# Substitutions in an antibody Fv against a helix-turn-helix domain protein

The target was a helix-turn-helix domain protein: MRKASENIRAILAENIRNFRHKKNFSQEELAEKCGLHRTYIGSVERGERNVTLSTLEVLASTLGVSVPELLSKDARP

The starting Fv, with heavy chain (HC) and light chain (LC) each numbered sequentially: VH: QVQLVQSGAEVKKPGASVKVSCKASGYTFTFYYIHWVRQAPGQGLEWMGYIDPEDGSTKYAQNFQDRVTMTRDTSISTAYMELSRLRSDDTAVYYCARTFGPIKTTVGMAYWGQGTTVTVSS VL: DIVMSQSPSSLSASVGDRVTITCKSSQSLLYEEYDDNALAWYQQKPGKSPKLLINWASNRASGVPDRFSGSGSGTDFTLTISSLQPEDFATYYCQQSLKGTTFGQGTKLEIK

Folding the sequences together gives this model.
Amino acid sequence: MRKASENIRAILAENIRNFRHKKNFSQEELAEKCGLHRTYIGSVERGERNVTLSTLEVLASTLGVSVPELLSKDARP
Amino acid sequence: QVQLVQSGAEVKKPGASVKVSCKASGYTFTFYYIHWVRQAPGQGLEWMGYIDPEDGSTKYAQNFQDRVTMTRDTSISTAYMELSRLRSDDTAVYYCARTFGPIKTTVGMAYWGQGTTVTVSS
Amino acid sequence: DIVMSQSPSSLSASVGDRVTITCKSSQSLLYEEYDDNALAWYQQKPGKSPKLLINWASNRASGVPDRFSGSGSGTDFTLTISSLQPEDFATYYCQQSLKGTTFGQGTKLEIK
């Protein structure tokens, strides 16, 4: 269950965390800027959420990156 | 700089229809619901309904269901609200508003149009 | 379906006062997925559009002064202004988003 989808959720979690830190955003600040509940980013960074494509596009835009970069194993900072 | 810019004031007679536009800018139009809220002079806020601009699906408040139509044109990032069979008690300011976030369970309308005054008089 | 009741309907206060406004819902506003309440507060000045102050019962929107705070859960919610400023004289509305959308009737805050 978790292991079947864990790889892509782990990639997203790491990339969100890295790009968020580059912007110097807390999890709650990023959530606010994206219009998400204050706990949402923490849940994503723990691999606990299915993220819709529209939400992923908002996350990418807010972090100044592309959706492919958010899903890439070797995403550049 | 999310902006919602509404069409100008309207004066109508009872029995007519009015169509108010709400042009969105500064964000991806299809990602967020647009709500319509009206306010009669000296009265509180009254929710009329919403539209999902992605597929055009709508939900209307019960007391407007027979008279309101909400539409959108995604090519110009514009939502519309049409109210038919106008009565004098439809005199109000009509607002469009965008949800805080793209998730359908988001709480709060973070961005509001400037309002459109519709006056219905005989 | 969910009825929202605000109290008081109007309130007179002086600059510097602590002000509380209450909002009661006919049903719990708990949204179980987030373990949080689907309630927002708005400020509206005459001739102006409403401004979002608080969402999720206690989350202050960007740019809202920290003298504004929201609290409560379930069916009982409070907006508090800790030290009233001249620009705070306005009408305040609560709004639920759990099942459709319902606004409270408003609370008018006036200068004493």

All structures and binding effects described here were computed, not measured.

## Trial 1: HC G101L + LC D36Y + LC W56Y

As far as predicted binding went, HC G101L + LC D36Y + LC W56Y was detrimental. The substitutions spanned CDR-H3, CDR-L1 and CDR-L2, but neither the start nor the variant could be placed reliably on the target, so no contacts explained the drop. The start remained the running best.

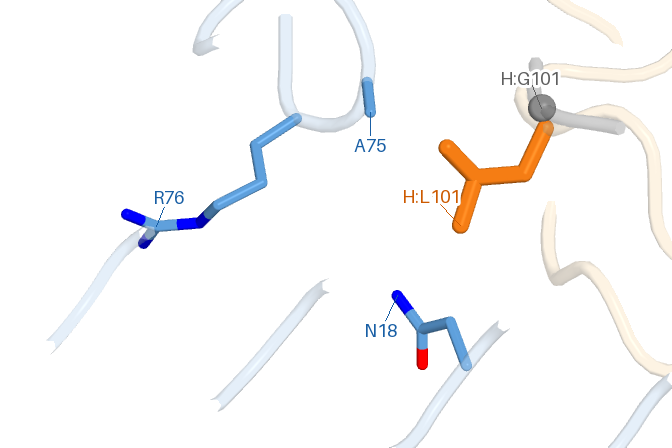
HC G101L near target N18, A75 and R76, with the old binder laid onto the new pose (old side chain gray, new one orange, target residues blue). Only one of the repeated predictions is pictured each time, with dashes for its possible hydrogen bonds; the description keeps to bonds found in a majority of the models.

## Trial 2: HC F31D

With HC F31D, affinity was expected to decrease. This CDR-H1 substitution traded an aromatic ring for a short acid. The binding mode was uncertain both before and after, leaving the cause open, and the start was kept.

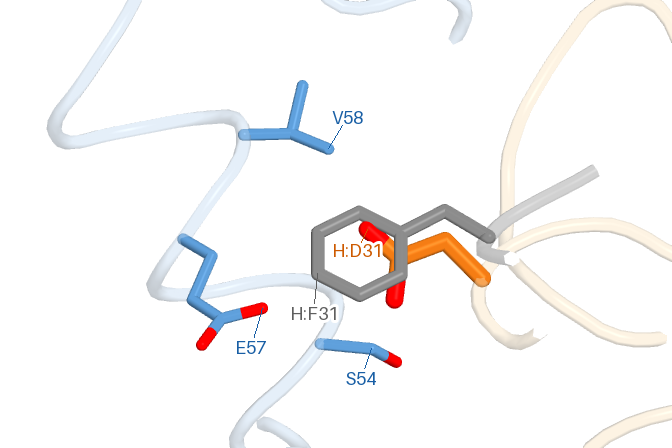
HC F31D with target S54, E57 and V58.

## Trial 3: LC A61K

Incorporating LC A61K was predicted to boost affinity. The Fv now adopted a defined pose, in which the new CDR-L2 lysine formed a salt bridge with target E32. Alanine has neither the reach nor the charge to pair with that helical glutamate, so the bridge plausibly helped anchor the binder. This variant became the running best.

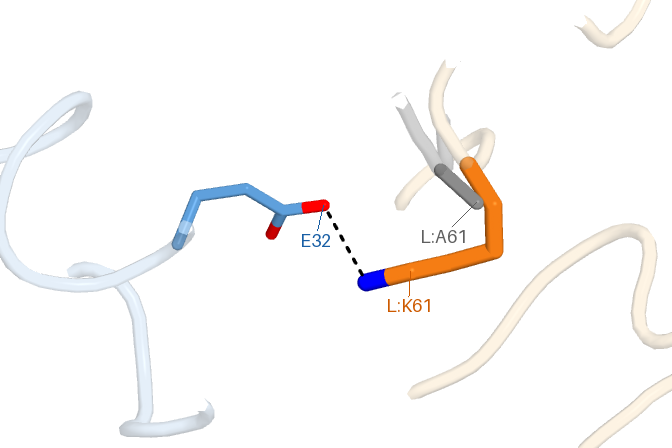
LC A61K with target E32.

## Trial 4: HC F31Y + HC I103E + LC N59K

Modelled binding after HC F31Y + HC I103E + LC N59K was better than that of the running best. HC F31 had rested against target E57 and V58. Tyrosine kept both contacts, reached target S54 and hydrogen-bonded to E57. In CDR-H3, HC I103 had leaned on target L36, whereas glutamate also lay against target Y40 and T55 and hydrogen-bonded to T52 and T55. LC N59 had only grazed target E32, while lysine formed a salt bridge with target E28.

Elsewhere, HC P102 gained packing with target L36 and T55, and LC Y34 with target T39, although LC D36 lost a salt bridge to target R38. Each substitution added a complementary polar interaction, so none could take sole credit. All three were carried forward.

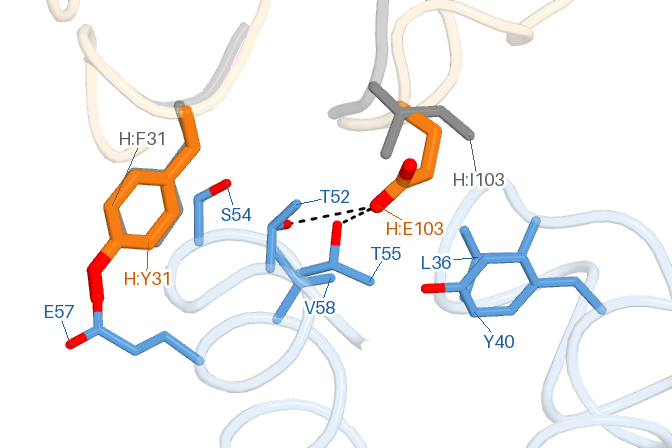
HC F31Y + HC I103E with target L36, Y40, T52, S54, T55, E57 and V58.

## Trial 5: HC F100H + HC G101N + LC Y34T

HC F100H + HC G101N + LC Y34T left computed affinity greatly diminished versus the running best. Beforehand, HC F100 had packed against target E32 and G35, HC G101 had skimmed target C34 and G35, and LC Y34 had covered target H37, T39 and Y40. The variant had no dependable placement and was dropped. Shrinking two aromatics and enlarging a glycine could each have hurt, but this trial could not separate them.

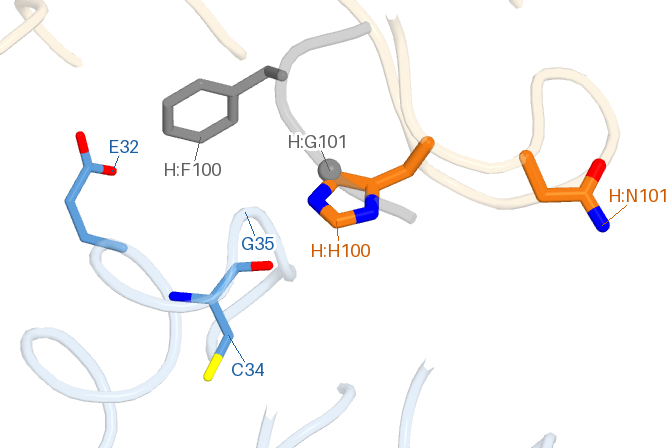
HC F100H + HC G101N, laid onto the earlier design's pose, with target E32, C34 and G35.

## Trial 6: HC P102S

Following HC P102S, the complex was predicted to be far less stable. The CDR-H3 proline had nestled against target L36, T55 and V58, while serine made only glancing contact with target G35 and T55. A small polar side chain probably suited this largely nonpolar patch poorly, and losing the ring may also have loosened the loop. Proline stayed.

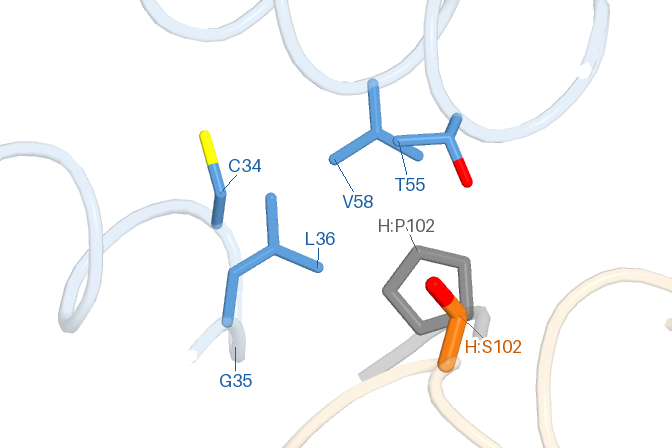
HC P102S with target C34, G35, L36, T55 and V58.

## Trial 7: HC Y32L + HC F100P + HC T106V

For modelled binding, HC Y32L + HC F100P + HC T106V was detrimental. HC Y32 had brushed target V58, and leucine held no consistent contact. The packing of HC F100 against target E32 and G35 gave way to a proline that just reached C34 and G35. HC position 106 grazed target G35 with either side chain.

HC E103 gained a hydrogen bond to target Y40, but the set was not kept. The lost phenyl ring looked the likeliest cause, though that substitution was not isolated.

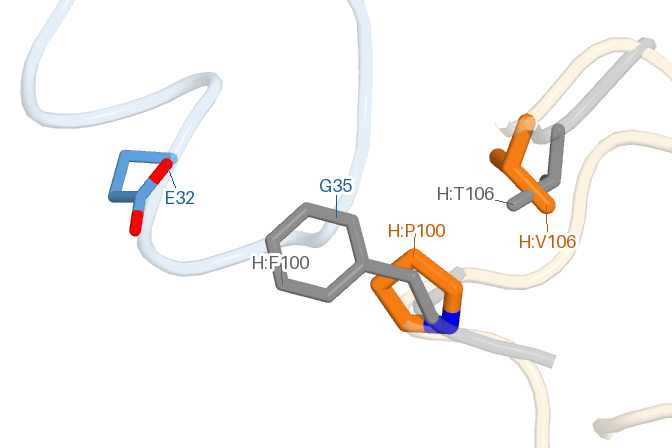
HC F100P + HC T106V with target E32 and G35.

## Trial 8: LC Y34T

With LC Y34T alone, affinity was expected to fall sharply. The CDR-L1 tyrosine had spread across target H37, T39 and Y40, and with threonine no reliable pose remained. A short, branched side chain presumably could not span that surface, and tyrosine was retained. This substitution could by itself have accounted for trial 5, although that did not clear the other two.

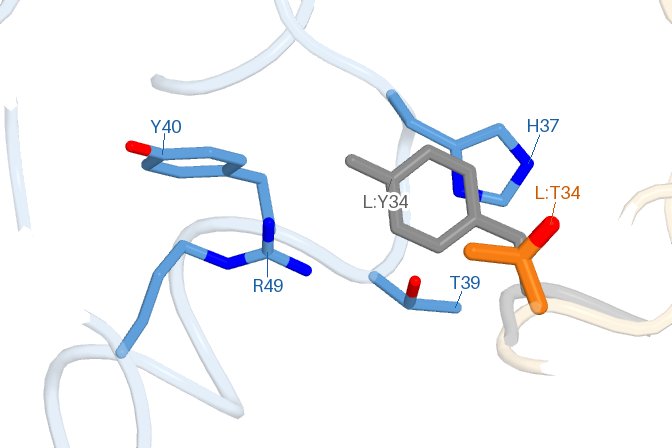
LC Y34T with target H37, T39, Y40 and R49.

## Trial 9: HC Y33A

Incorporating HC Y33A left predicted affinity about the same. Neither side chain made lasting contact with the target from this CDR-H1 position, which may be why the ring was dispensable. Nearby, HC E103 gained a hydrogen bond to target Y40, while HC P102 lost its packing with target T55 and V58. The running best was unchanged.

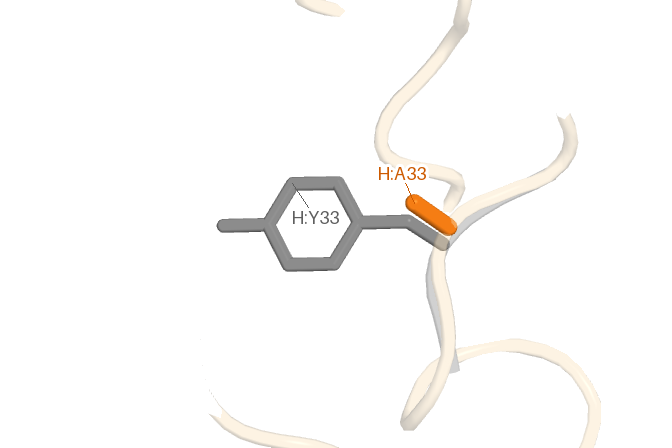
HC Y33A, with no target residue close enough to be drawn.

## Trial 10: HC P102Y

Computed binding after HC P102Y was far worse than that of the running best. Proline had fitted against target L36, T55 and V58, but the tyrosine variant could not be positioned with any certainty and was set aside. Since both serine and tyrosine fared badly, the site seemed to depend on proline's compact shape or its backbone constraint.

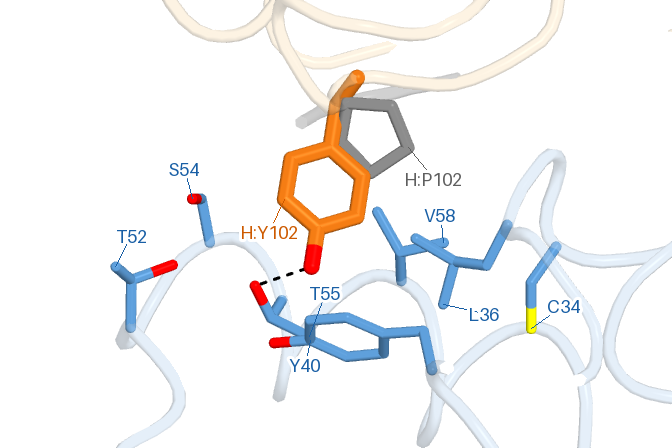
HC P102Y with target C34, L36, Y40, T52, S54, T55 and V58.

## Trial 11: HC G101A

HC G101A left predicted affinity much lower than that of the running best. Glycine had made only faint contact with target C34 and G35, yet adding a methyl group left the binding mode unresolved. Those contacts alone did not explain so large an effect. There may have been no room for a side chain, or CDR-H3 may have needed backbone angles that favor glycine. The glycine was kept.

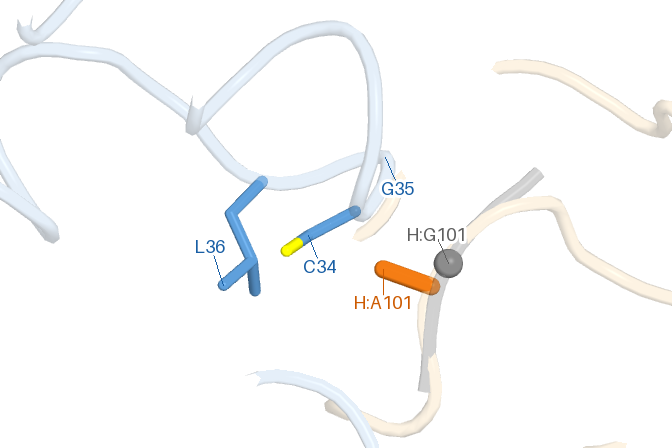
HC G101A with target C34, G35 and L36.

## Trial 12: HC Y31K + HC F100R + LC E33Y

Following HC Y31K + HC F100R + LC E33Y, the modelled complex was far less stable. HC Y31 had engaged target S54, E57 and V58, HC F100 had lain against target E32 and G35, and LC E33 had formed a salt bridge with target R49. The variant lacked a trustworthy pose and was discarded. Positive charges near target E57 and E32 might look attractive, but any benefit was apparently outweighed in a set that replaced two packing rings and removed an existing charge pair.

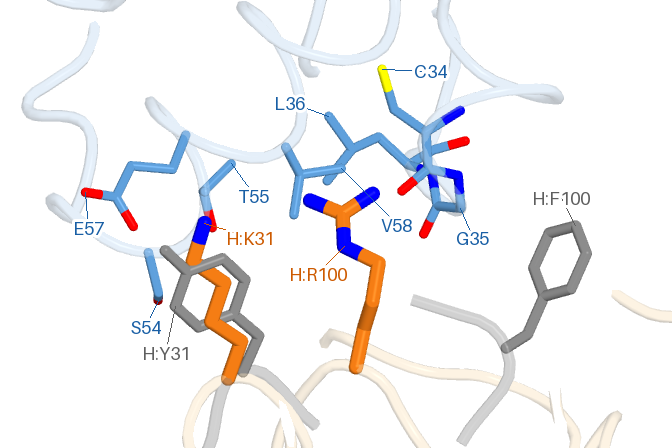
HC Y31K + HC F100R, laid onto the earlier design's pose, with target C34, G35, L36, S54, T55, E57 and V58.

## Trial 13: HC Y31D

In terms of predicted binding, HC Y31D was beneficial, and it became the running best. Tyrosine had packed against target S54, E57 and V58 and hydrogen-bonded to E57. Aspartate kept contact with S54 and E57 and hydrogen-bonded to S54 instead. Meanwhile HC Y32 settled onto target V58, and HC E103 gained a hydrogen bond to target Y40. These gains seemingly outweighed placing a negative charge near target E57.

The same aspartate had hurt in trial 2, where it replaced phenylalanine in the starting design. Its value probably depended on the pose supported by the intervening substitutions.

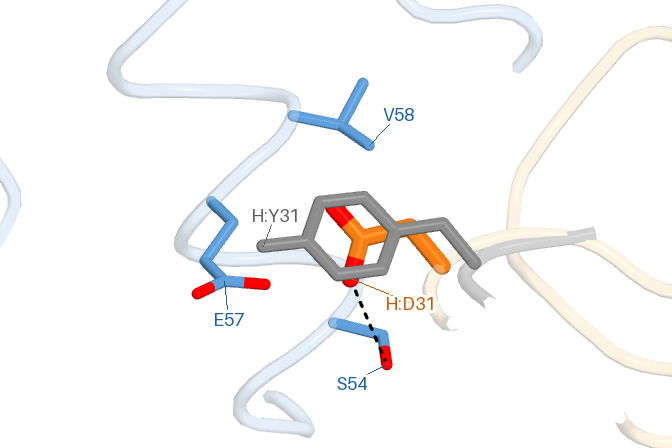
HC Y31D with target S54, E57 and V58.

## Trial 14: HC G101Y

With HC G101Y, affinity was expected to drop steeply. Where glycine had lightly touched target C34 and G35, tyrosine gave no well-defined complex. This agreed with the alanine result, again suggesting a limit on space or backbone shape, and the running best stood.

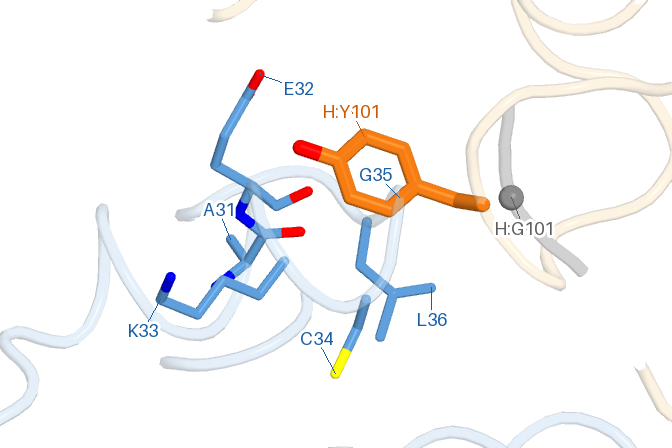
HC G101Y, laid onto the earlier design's pose, with target A31 through L36.

## Trial 15: HC F100T + HC G101Y + LC K59N

Incorporating HC F100T + HC G101Y + LC K59N was predicted to reduce affinity greatly. The set removed the ring that met target E32 and G35, the glycine beside target C34 and G35, and the lysine paired with target E28. No credible pose emerged, and nothing was carried forward. HC G101Y alone had already caused a large loss, so the cost of the other two remained unknown.

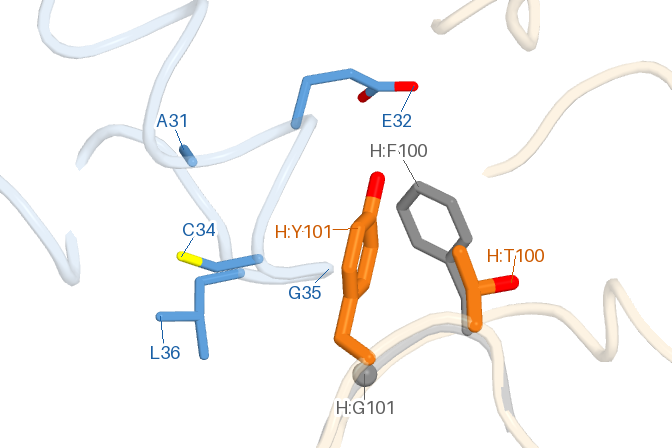
HC F100T + HC G101Y, laid onto the earlier design's pose, with target A31, E32, C34, G35 and L36.

## The overall best design

The best design came from trial 13 and was predicted to bind far better than the start, from which it differed by HC F31D + HC I103E + LC N59K + LC A61K.

Its sequence was: VH: QVQLVQSGAEVKKPGASVKVSCKASGYTFTDYYIHWVRQAPGQGLEWMGYIDPEDGSTKYAQNFQDRVTMTRDTSISTAYMELSRLRSDDTAVYYCARTFGPEKTTVGMAYWGQGTTVTVSS VL: DIVMSQSPSSLSASVGDRVTITCKSSQSLLYEEYDDNALAWYQQKPGKSPKLLINWASKRKSGVPDRFSGSGSGTDFTLTISSLQPEDFATYYCQQSLKGTTFGQGTKLEIK

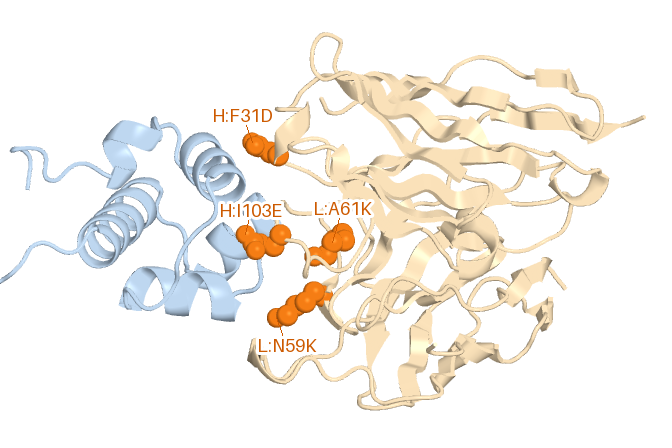
The whole final complex, with the target pale blue, the binder pale orange and side chains that differ from the start as orange spheres.

## What this target wants from a binder

In CDR-H3, the predictions favored glycine at HC 101 and proline at HC 102, the latter against target L36, T55 and V58. They also strongly favored tyrosine over threonine at LC 34, across target H37 and T39. Support for the ring of HC F100 on target E32 and G35, and for HC E103 hydrogen-bonding to target Y40 and T55, came only from combined substitutions.

Around that core, the predictions favored complementary charges: LC K61 for target E32, LC K59 for target E28 and LC E33 for target R49, with only the first tested alone. In that setting, HC 31 did best as an aspartate bonded to target S54, with HC Y32 on target V58. LC D36 and LC W56 both met target H37, the aspartate adding a hydrogen bond, while HC Y33 appeared dispensable.

The predictions argued against adding a side chain at HC 101, replacing HC P102, shrinking the aromatics at LC 34 and HC 100, or giving up established contacts for charges that merely look complementary.